Mutating an antibody Fv against a DUF2470 domain-containing protein

The target was a DUF2470 domain-containing protein from Mortierellaceae, possibly a single domain of it, and the binder was an antibody Fv. All structures and outcomes here are model-based predictions, untested by experiment.

Target: MQRRAQKQKDPIAEYSARLCEYINSQPAVALSYARYFGEYSTATKATVTSIDQNGFDIVCHDQGEEHEVRVAFSYSLHAVSQARDELLSLAKEAETALRGSDPQSQPIGDITGSGCADDAGDAAGISGDLP

Starting design: VH: QVQLQESGAELVRPGASVKLSCKASGYIFTDYSMNWVKQRPGQGLEWIGNIKMSDGSTNYNQKFKDKATLTVDKSSNTAYIQLSSPTSEDSAVYYCTRFFVDVSYWGQGTTLTVSA VL: DIQLTQSPALMSASPGEKVTMTCSASSSVDYIYWYQQKPRSSPKPWIYLTKLLESGVPARFSGSGSGTSYSLTISSMEAEDAATYYCQQDQSNRYTFGGGTKLELK

Predicted starting complex, target first:
């Protein structure tokens, strides 16, 4: 009789609620994920609902309907610092692709009307956006 | 790469309105909020407030709501802080900073000196 | 707004000493963030989400706490650790910094 190996604890799931808060405090970024990775190019609202070591879930509104989207990370994460890097990288990818070669283009932001360095030579690593 | 370039040092007389700038590059300016932080010489950090770049809505520290006005110019990717009726208490370094998912980028800081 | 009180305002430690400084919040917060600042430099993110070290931060640093009571600990003081440390919170989309703890090398 062979023991099953216990699943390794997901180090990202503990911080899921907080990471979701950071993304959702920047509704335009959340929307960019849904539009690009979810292919809901006309979505008008998006909310990140959970994050784990393999990716994150989004609920978006498109043409009067609600949709669920799953965005996968490039690899299975082992640390919150990797989640920070992946979320930043995916945001940059989505934002760039949605604007094509025109950086002055502005995506539709949060439809609820919510209003949105380097530094003095130091590298920065503090938490994400404050609404 | 993200860069926040703040305007140069300012020397102003008490009561003369002053407006400091923070020009952003390397990211989509209107997708993120911009924060402002004050630090007087030899003193601690104080959060002034933030502004959403997409629509100009603001969220202020109560201490600064009658002192500071945050604005944006989306066409130049520039955030501003305007200080009304400056006094010597407003002499400080002013930082702009952008946060996303526990990662922050800070401008280099702008030194404001208010002296008679 | 939630007020953060750091204690002590000023402290000294000899090389090798254990250092502990505290950050108290006027009401419960979910997380505390720590910054290190040296003279003539911008603040440097140091500890995030209460206990996670920023890249390049030495393992002798640790953060702990919950609710209204948080601390930063250096297990063994080194000369380069002399700096001012600030705690910060961002509960309810509002940002507050503590007054700082200046740590000097004795």
């Amino acid at each position: 009789m062979q023991r099953r190996a216990q699943k390794q604890k997901d180090p990202i799931a503990e911080y899921s609620a907080r990471l979701c808060e950071y993304i959702n405090s920047q509704p335009a970024v959340a929307l960019s994920y849904a539009r690009y990775f979810g292919e809901y190019s006309t979505a008008t609202k998006a909310t990140v609902t959970s994050i784990d070591q393999n990716g994150f879930d989004i609920v978006c509104h498109d043409q009067g309907e609600e949709h669920e989207v799953r965005v996968a990370f490039s690899y299975s994460l082992h640390a919150v610092s990797q989640a920070r890097d992946e979320l930043l990288s995916l945001a940059k990818e989505a934002e760039t692709a949605l604007r094509g070669s025109d950086p002055q283009s502005q995506p539709i932001g949060d439809i609820t009307g919510s209003g949105c360095a380097d530094d003095a030579g130091d590298a920065a690593g503090i938490s994400g956006d404050l609404p | 790469q993200v860069q926040l370039q703040e305007s140069g040092a300012e020397l102003v007389r008490p009561g003369a309105s002053v407006k400091l700038s923070c020009k952003a590059s390397g990211y989509i300016f209107t997708d993120y909020s911009m924060n402002w932080v004050k630090q007087r010489p030899g003193q601690g950090l104080e959060w002034i407030g933030n502004i959403k770049m997409s629509d100009g809505s603001t969220n202020y520290n109560q201490k600064f709501k009658d002192k500071a006005t945050l604005t944006v110019d989306k066409s130049s990717n520039t955030a501003y802080i305007q200080l009304s009726s400056p006094t010597s208490e407003d002499s400080a370094v002013y930082y702009c900073t952008r946060f996303f998912v526990d990662v922050s980028y800070w401008g280099q800081g702008t030194t404001l000196t208010v002296s008679a | 707004d939630i007020q953060l009180t750091q204690s002590p305002a000023l402290m000294s430690a000899s090389p090798g000493e254990k250092v502990t400084m505290t950050c108290s919040a006027s009401s419960s917060v979910d997380y505390i963030y720590w910054y290190q600042q040296k003279p003539r430099s911008s603040p440097k993110p140091w500890i995030y989400l209460t206990k996670l070290l920023e890249s390049g931060v030495p393992a002798r640093f640790s953060g702990s706490g919950s609710g209204t009571s948080y601390s930063l600990t250096i297990s063994s003081m080194e000369a380069e650790d002399a700096a001012t440390y600030y705690c910060q919170q961002d509960q309810s989309n509002r940002y507050t910094f503590g007054g700082g703890t200046k740590l000097e090398l004795k």

Binder residues are marked HC (heavy chain) or LC (light chain), and unmarked residues belong to the target. Numbering is sequential along each chain.

The starting Fv sat on a largely helical surface. In CDR-H3, HC Phe100, HC Val101 and HC Val103 covered a hydrophobic patch comprising Ile23, Val29, Leu87 and Leu88, while CDR-H1 hydrogen-bonded to Gln26 and Glu95. The light chain packed against Tyr15 and Tyr22 and formed salt bridges with Glu14, Arg18 and Arg84. This design was the first reference, meaning the best so far, on which each round was built and against which it was compared.

1. HC M53K replaced a CDR-H2 methionine that had no stable contact with the target. Predicted binding was essentially unchanged, and the reference stayed. Although the Fv adopted a different pose, the lysine also found no steady partner, which probably left its charge with little to contribute.

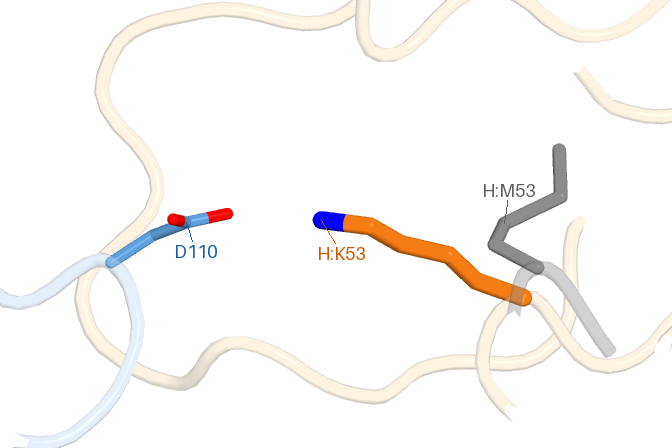
HC M53K with target Asp110, the old binder overlaid on the new pose; in close-ups the old side chain is gray, the new one orange and target residues blue. Each close-up shows one of several predicted models, with close polar atoms joined by dashes; the text follows the consensus of the predictions, so the two can differ.

2. LC N93R altered a CDR-L3 asparagine that likewise lacked a lasting contact. The calculation showed no real preference, so the mutation was dropped. In a different pose, the arginine only grazed Glu21 and Ser25, forming no salt bridge with the glutamate.

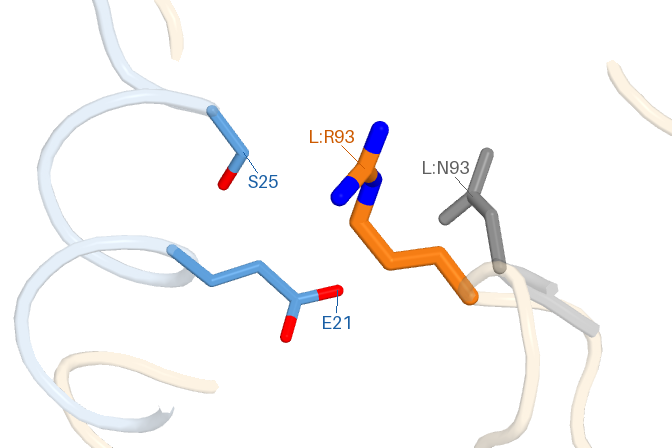
LC N93R with Glu21 and Ser25, the old binder overlaid on the new pose.

3. LC D90W replaced a CDR-L3 aspartate that formed a salt bridge with Arg18 and both hydrogen-bonded to and leaned on Tyr22. It was predicted to improve binding and became the reference. With a shift in pose, the tryptophan lay against Arg18, Glu21, Tyr22 and Ser25 and made a backbone hydrogen bond with Arg18. Its broad ring apparently covered enough of the helix to outweigh the lost salt bridge.

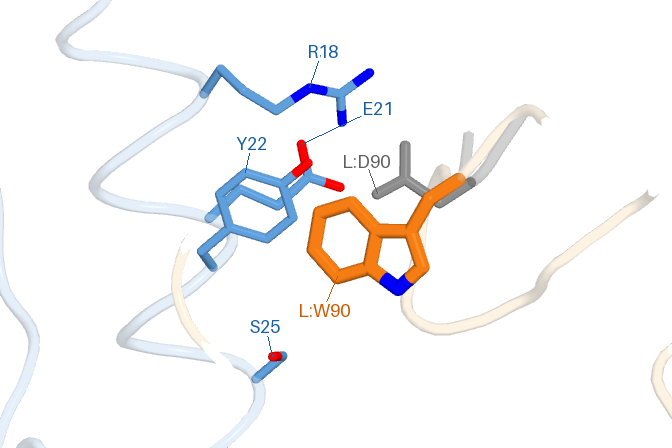
LC D90W with Arg18, Glu21, Tyr22 and Ser25, the old binder overlaid on the new pose.

4. HC K52N + HC V101L changed a lysine resting on Pro27 and a valine that contacted Leu87 and Arg84, the latter also through a backbone hydrogen bond. The pair was expected to enhance affinity and was carried forward. The asparagine only brushed Pro27, but the leucine reached Tyr22, Leu87 and Leu88, and LC Asp30 gained a salt bridge with Arg18 as the pose shifted. A longer aliphatic side chain plausibly filled the hydrophobic patch better, though neither mutation was tried alone.

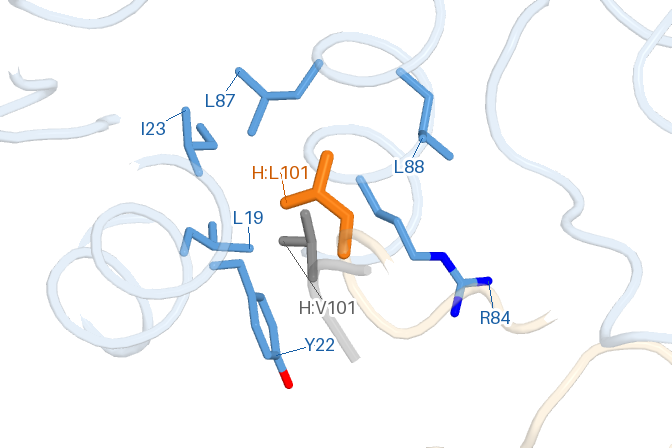
HC V101L with Leu19, Tyr22, Ile23, Arg84, Leu87 and Leu88.

5. HC S33K + HC L101V + LC S55A + LC N93S came next. HC Ser33 had hydrogen-bonded to Gln26, HC Leu101 lay in the hydrophobic patch, LC Ser55 had no steady partner, and LC Asn93 rested on Ser25. The variant was a poorer predicted binder and was discarded. The lysine kept only the backbone bond to Gln26, the valine exchanged Tyr22 and Leu88 for Arg84, the alanine stayed unengaged, and the new serine scarcely reached Ser25. This was consistent with a preference for leucine at HC 101, without isolating it.

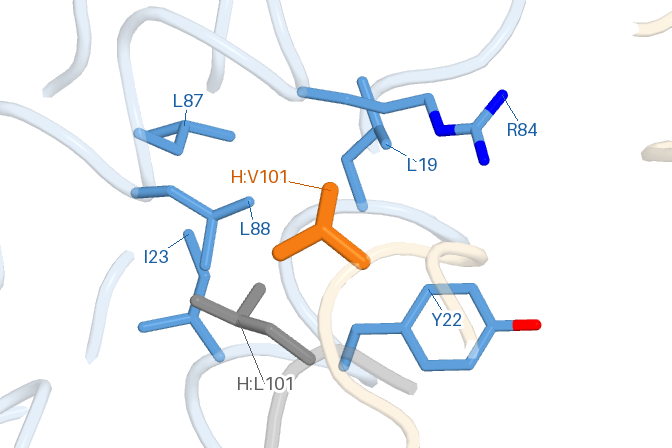
HC L101V with Tyr22, Arg84, Leu87, Leu88 and neighboring residues.

6. In HC D31L + HC Y105T + LC L49W + LC Q91W, the aspartate had contacted Ala28 and the like-charged Glu95, and the tyrosine had no stable contact. The leucine had touched Tyr15 and Val80, and the glutamine had skimmed Arg18 and Glu21. The calculation disfavored the set, and the reference stood. HC Leu31 removed the charge repulsion and LC Trp49 added Arg18, Leu19 and Tyr22, while HC Thr105 and LC Trp91 made little or no contact. HC Phe99 lost Tyr22, but the contacts offered no clear explanation.

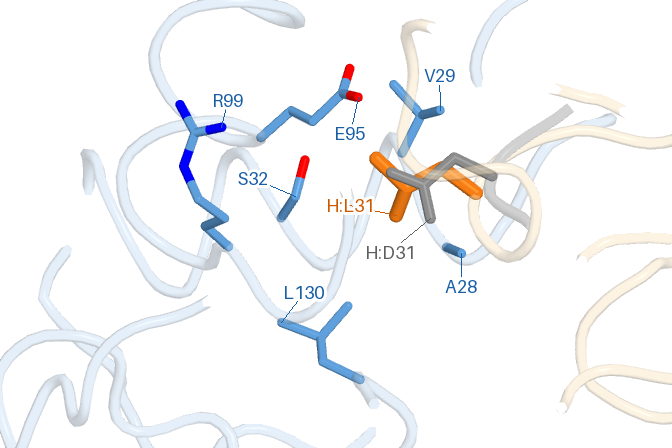
HC D31L with Ala28, Val29, Ser32, Glu95 and Arg99.

7. HC Y27H + HC F100N replaced a tyrosine with no steady contact and a phenylalanine nestled among Tyr22, Ile23, Gln26, Val29 and Leu88. The pair was predicted to impair binding severely and was rejected. The histidine found no partner, the asparagine only hydrogen-bonded to Tyr22, and CDR-H1 contacts rearranged around Glu95. Putting a small polar group where a ring had filled the hydrophobic patch was the likelier cause.

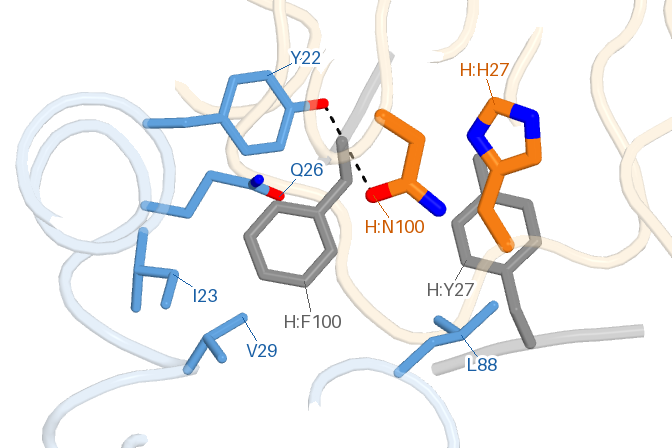
HC F100N and HC Y27H with Tyr22, Ile23, Gln26, Val29 and Leu88.

8. LC L52H + LC S92R changed a leucine lying on Val80 and a serine with a backbone hydrogen bond to Glu21. Expected affinity stayed about level, and neither was kept. The histidine retained Val80 and both packed against and hydrogen-bonded to Tyr15, while the arginine preserved the backbone bond. Both positions seemed to tolerate the change without a net benefit.

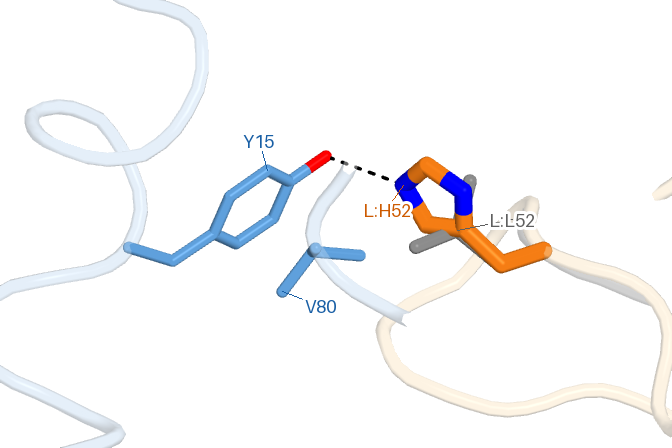
LC L52H with Tyr15 and Val80.

9. HC Y105T + LC E54V paired a change at the unengaged tyrosine with replacement of a glutamate salt-bridged to Arg84. This was expected to reduce affinity and was not retained. The pose changed, and neither new residue held a contact. The lost salt bridge was a plausible cause, but HC Y105T had also featured in round 6 and may have disturbed the support for CDR-H3.

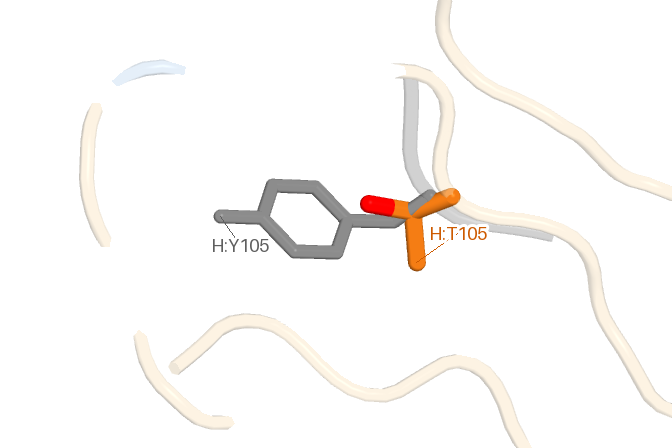
HC Y105T, the old binder overlaid on the new pose, with no target residue near enough to draw.

10. HC D102S + LC D30S + LC W90D + LC N93G spanned both chains. HC Asp102 had packed against and hydrogen-bonded to Tyr22, LC Asp30 had paired with Arg18, LC Trp90 had covered the helix from Arg18 to Ser25, and LC Asn93 had touched Ser25. The combination was favored by the calculation and became the reference. HC Ser102 hydrogen-bonded to Arg84 and LC Ser30 to Arg18, LC Asp90 regained its original contacts, and the glycine had none. As the pose shifted, HC Asn52 and HC Ser54 bonded to the target backbone at Ser25 and Gln26. Smaller side chains may have let CDR-H2 settle in, which would make the best choice at LC 90 depend on its surroundings.

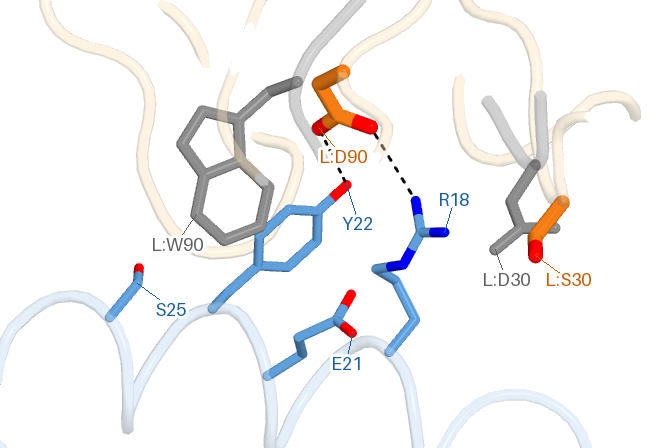
LC W90D and LC D30S with Arg18, Glu21, Tyr22 and Ser25.

11. HC G26H + HC I28T + HC S102I + LC L52A replaced a glycine grazing Lys92, an isoleucine lying on Glu95 and Arg99, the serine bonded to Arg84, and a leucine against Tyr15 and Val80. The result was a much poorer predicted binder and was set aside. In a different pose, HC Ile102 contacted Leu19, Tyr22 and Arg84, but the threonine lost its hold, the alanine hardly reached Val80, and the histidine merely brushed Ile108. Reduced packing at both edges of the interface may have contributed.

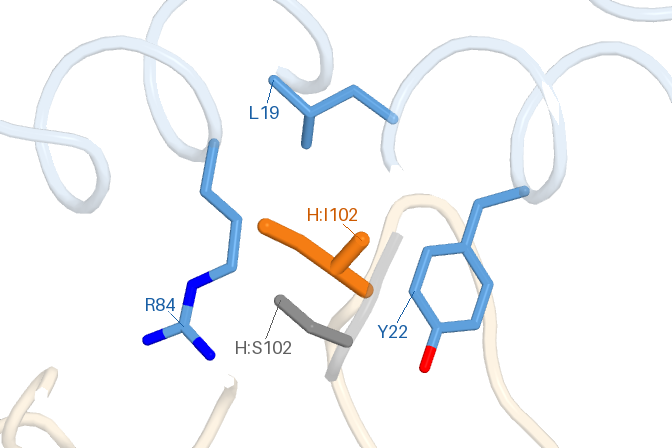
HC S102I with Leu19, Tyr22 and Arg84.

12. HC I28T + HC S102D revisited the isoleucine on Glu95 and Arg99 and the serine bonded to Arg84. A large drop in affinity was expected, so the reference remained. The threonine kept only Glu95, and the aspartate bonded to Tyr22 and, through the backbone, to Arg84. HC Asp31 lost a salt bridge with Arg99, and the CDR-H2 bonds to Ser25 and Gln26 disappeared. Rounds 11 and 12 both changed HC 28 and HC 102, so their effects could not be separated.

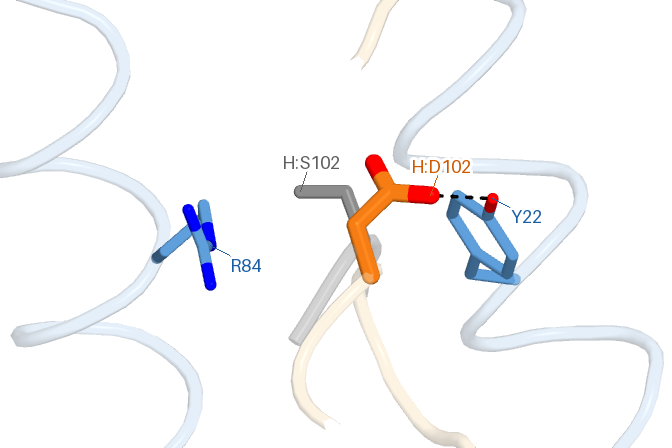
HC S102D with Tyr22 and Arg84.

13. HC N52Y + HC V103K altered the asparagine bonded to the Ser25 backbone and a valine packed against Arg84. The pair was predicted to impair binding and was dropped. The tyrosine rested on Gln26, HC Ser54 lost its bonds to the Gln26 and Ala28 backbone, and the lysine brought positive charge close to Arg84. Crowding of CDR-H2, charge repulsion or both could have been responsible.

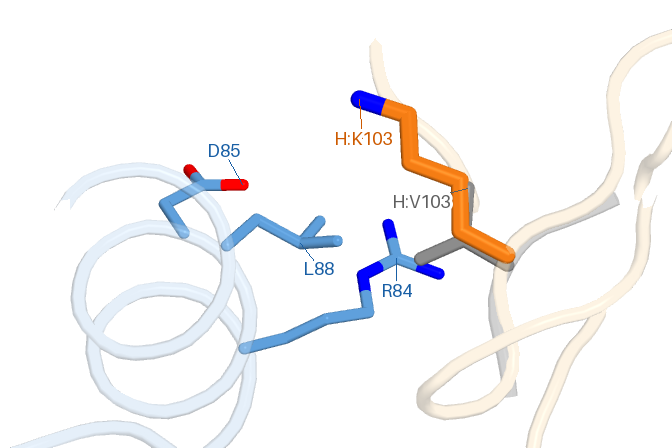
HC V103K with Arg84, Asp85 and Leu88.

14. LC L52R replaced the leucine that lay against Tyr15 and Val80. The calculation strongly disfavored it, and the leucine stayed. No reliable pose emerged, so new contacts could not be assigned. Since histidine had been tolerated in round 8, this nonpolar spot may accept some polarity but not a long, charged side chain.

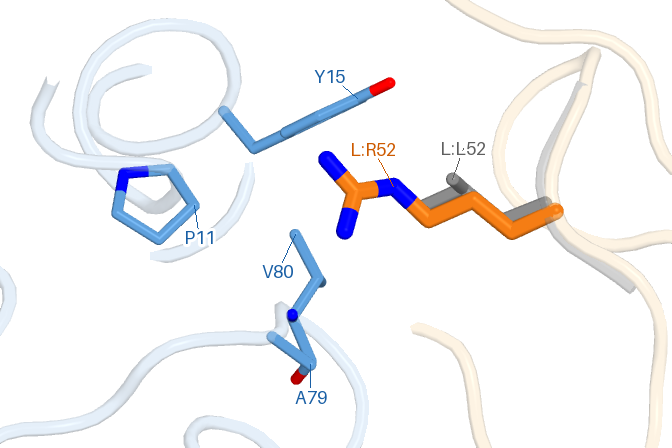
LC L52R with Pro11, Tyr15, Ala79 and Val80, the variant overlaid on the earlier design's pose.

15. LC Y33N shortened a CDR-L1 tyrosine that hydrogen-bonded to Tyr22. It was expected to reduce affinity and was not kept. The asparagine scarcely reached Tyr22, and the shifted pose lost the CDR-H2 bonds to Ser25 and Gln26. The tyrosine's length probably helped hold the whole Fv in register.

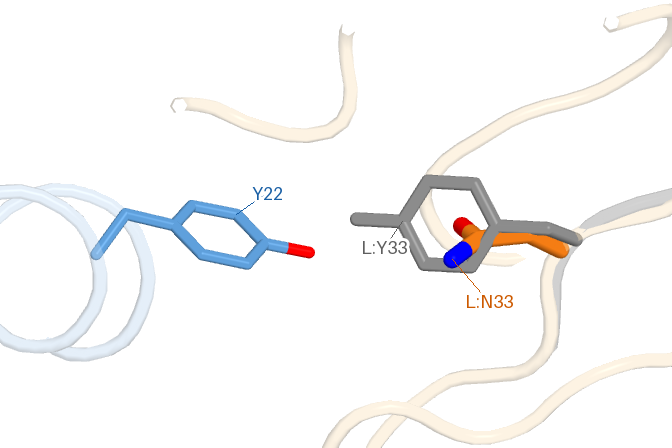
LC Y33N with Tyr22.

The best design overall came from round 10. It carried HC K52N + HC V101L + HC D102S + LC D30S + LC N93G, with LC 90 back at its original aspartate. It was a far better predicted binder than the start, and its interface was modelled with confidence.

Final design: VH: QVQLQESGAELVRPGASVKLSCKASGYIFTDYSMNWVKQRPGQGLEWIGNINMSDGSTNYNQKFKDKATLTVDKSSNTAYIQLSSPTSEDSAVYYCTRFFLSVSYWGQGTTLTVSA VL: DIQLTQSPALMSASPGEKVTMTCSASSSVSYIYWYQQKPRSSPKPWIYLTKLLESGVPARFSGSGSGTSYSLTISSMEAEDAATYYCQQDQSGRYTFGGGTKLELK

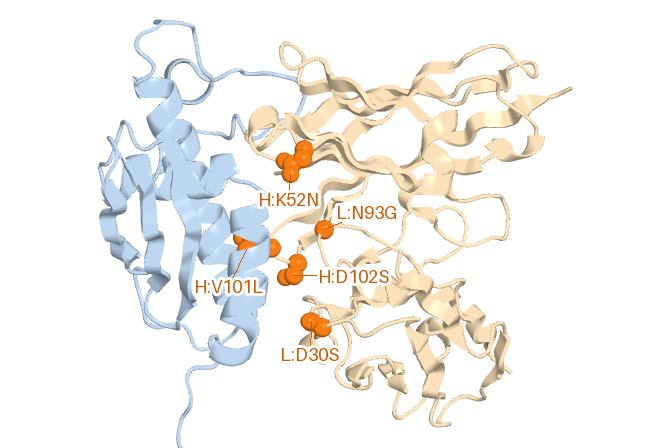
The whole final complex, with the target pale blue, the binder pale orange and side chains that differ from the start as orange spheres.

For this target, the predictions favor a hydrophobic center, with an aromatic ring at HC 100 and leucine at HC 101 covering Tyr22, Ile23, Leu88 and their neighbors. They favor nonpolar packing at the edges too, from HC Ile28 on Glu95 and Arg99 and from LC Leu52 on Tyr15 and Val80. In between, the preferred design used small polar residues: HC Ser33, HC Asn52 and HC Ser54 around Gln26, HC Ser102 at Arg84 and LC Ser30 at Arg18. LC Tyr33 supplied the reach to bond with Tyr22, LC Glu54 paired with Arg84, and LC 90 could meet Arg18 and Tyr22 with aspartate or tryptophan, depending on context.

The clearest changes to avoid, having been modelled singly, are arginine at LC 52 and asparagine at LC 33. With less certainty, the predictions also argue against a small polar residue at HC 100, threonine at HC 28 or HC 105, bulk at HC 52 and positive charge beside Arg84.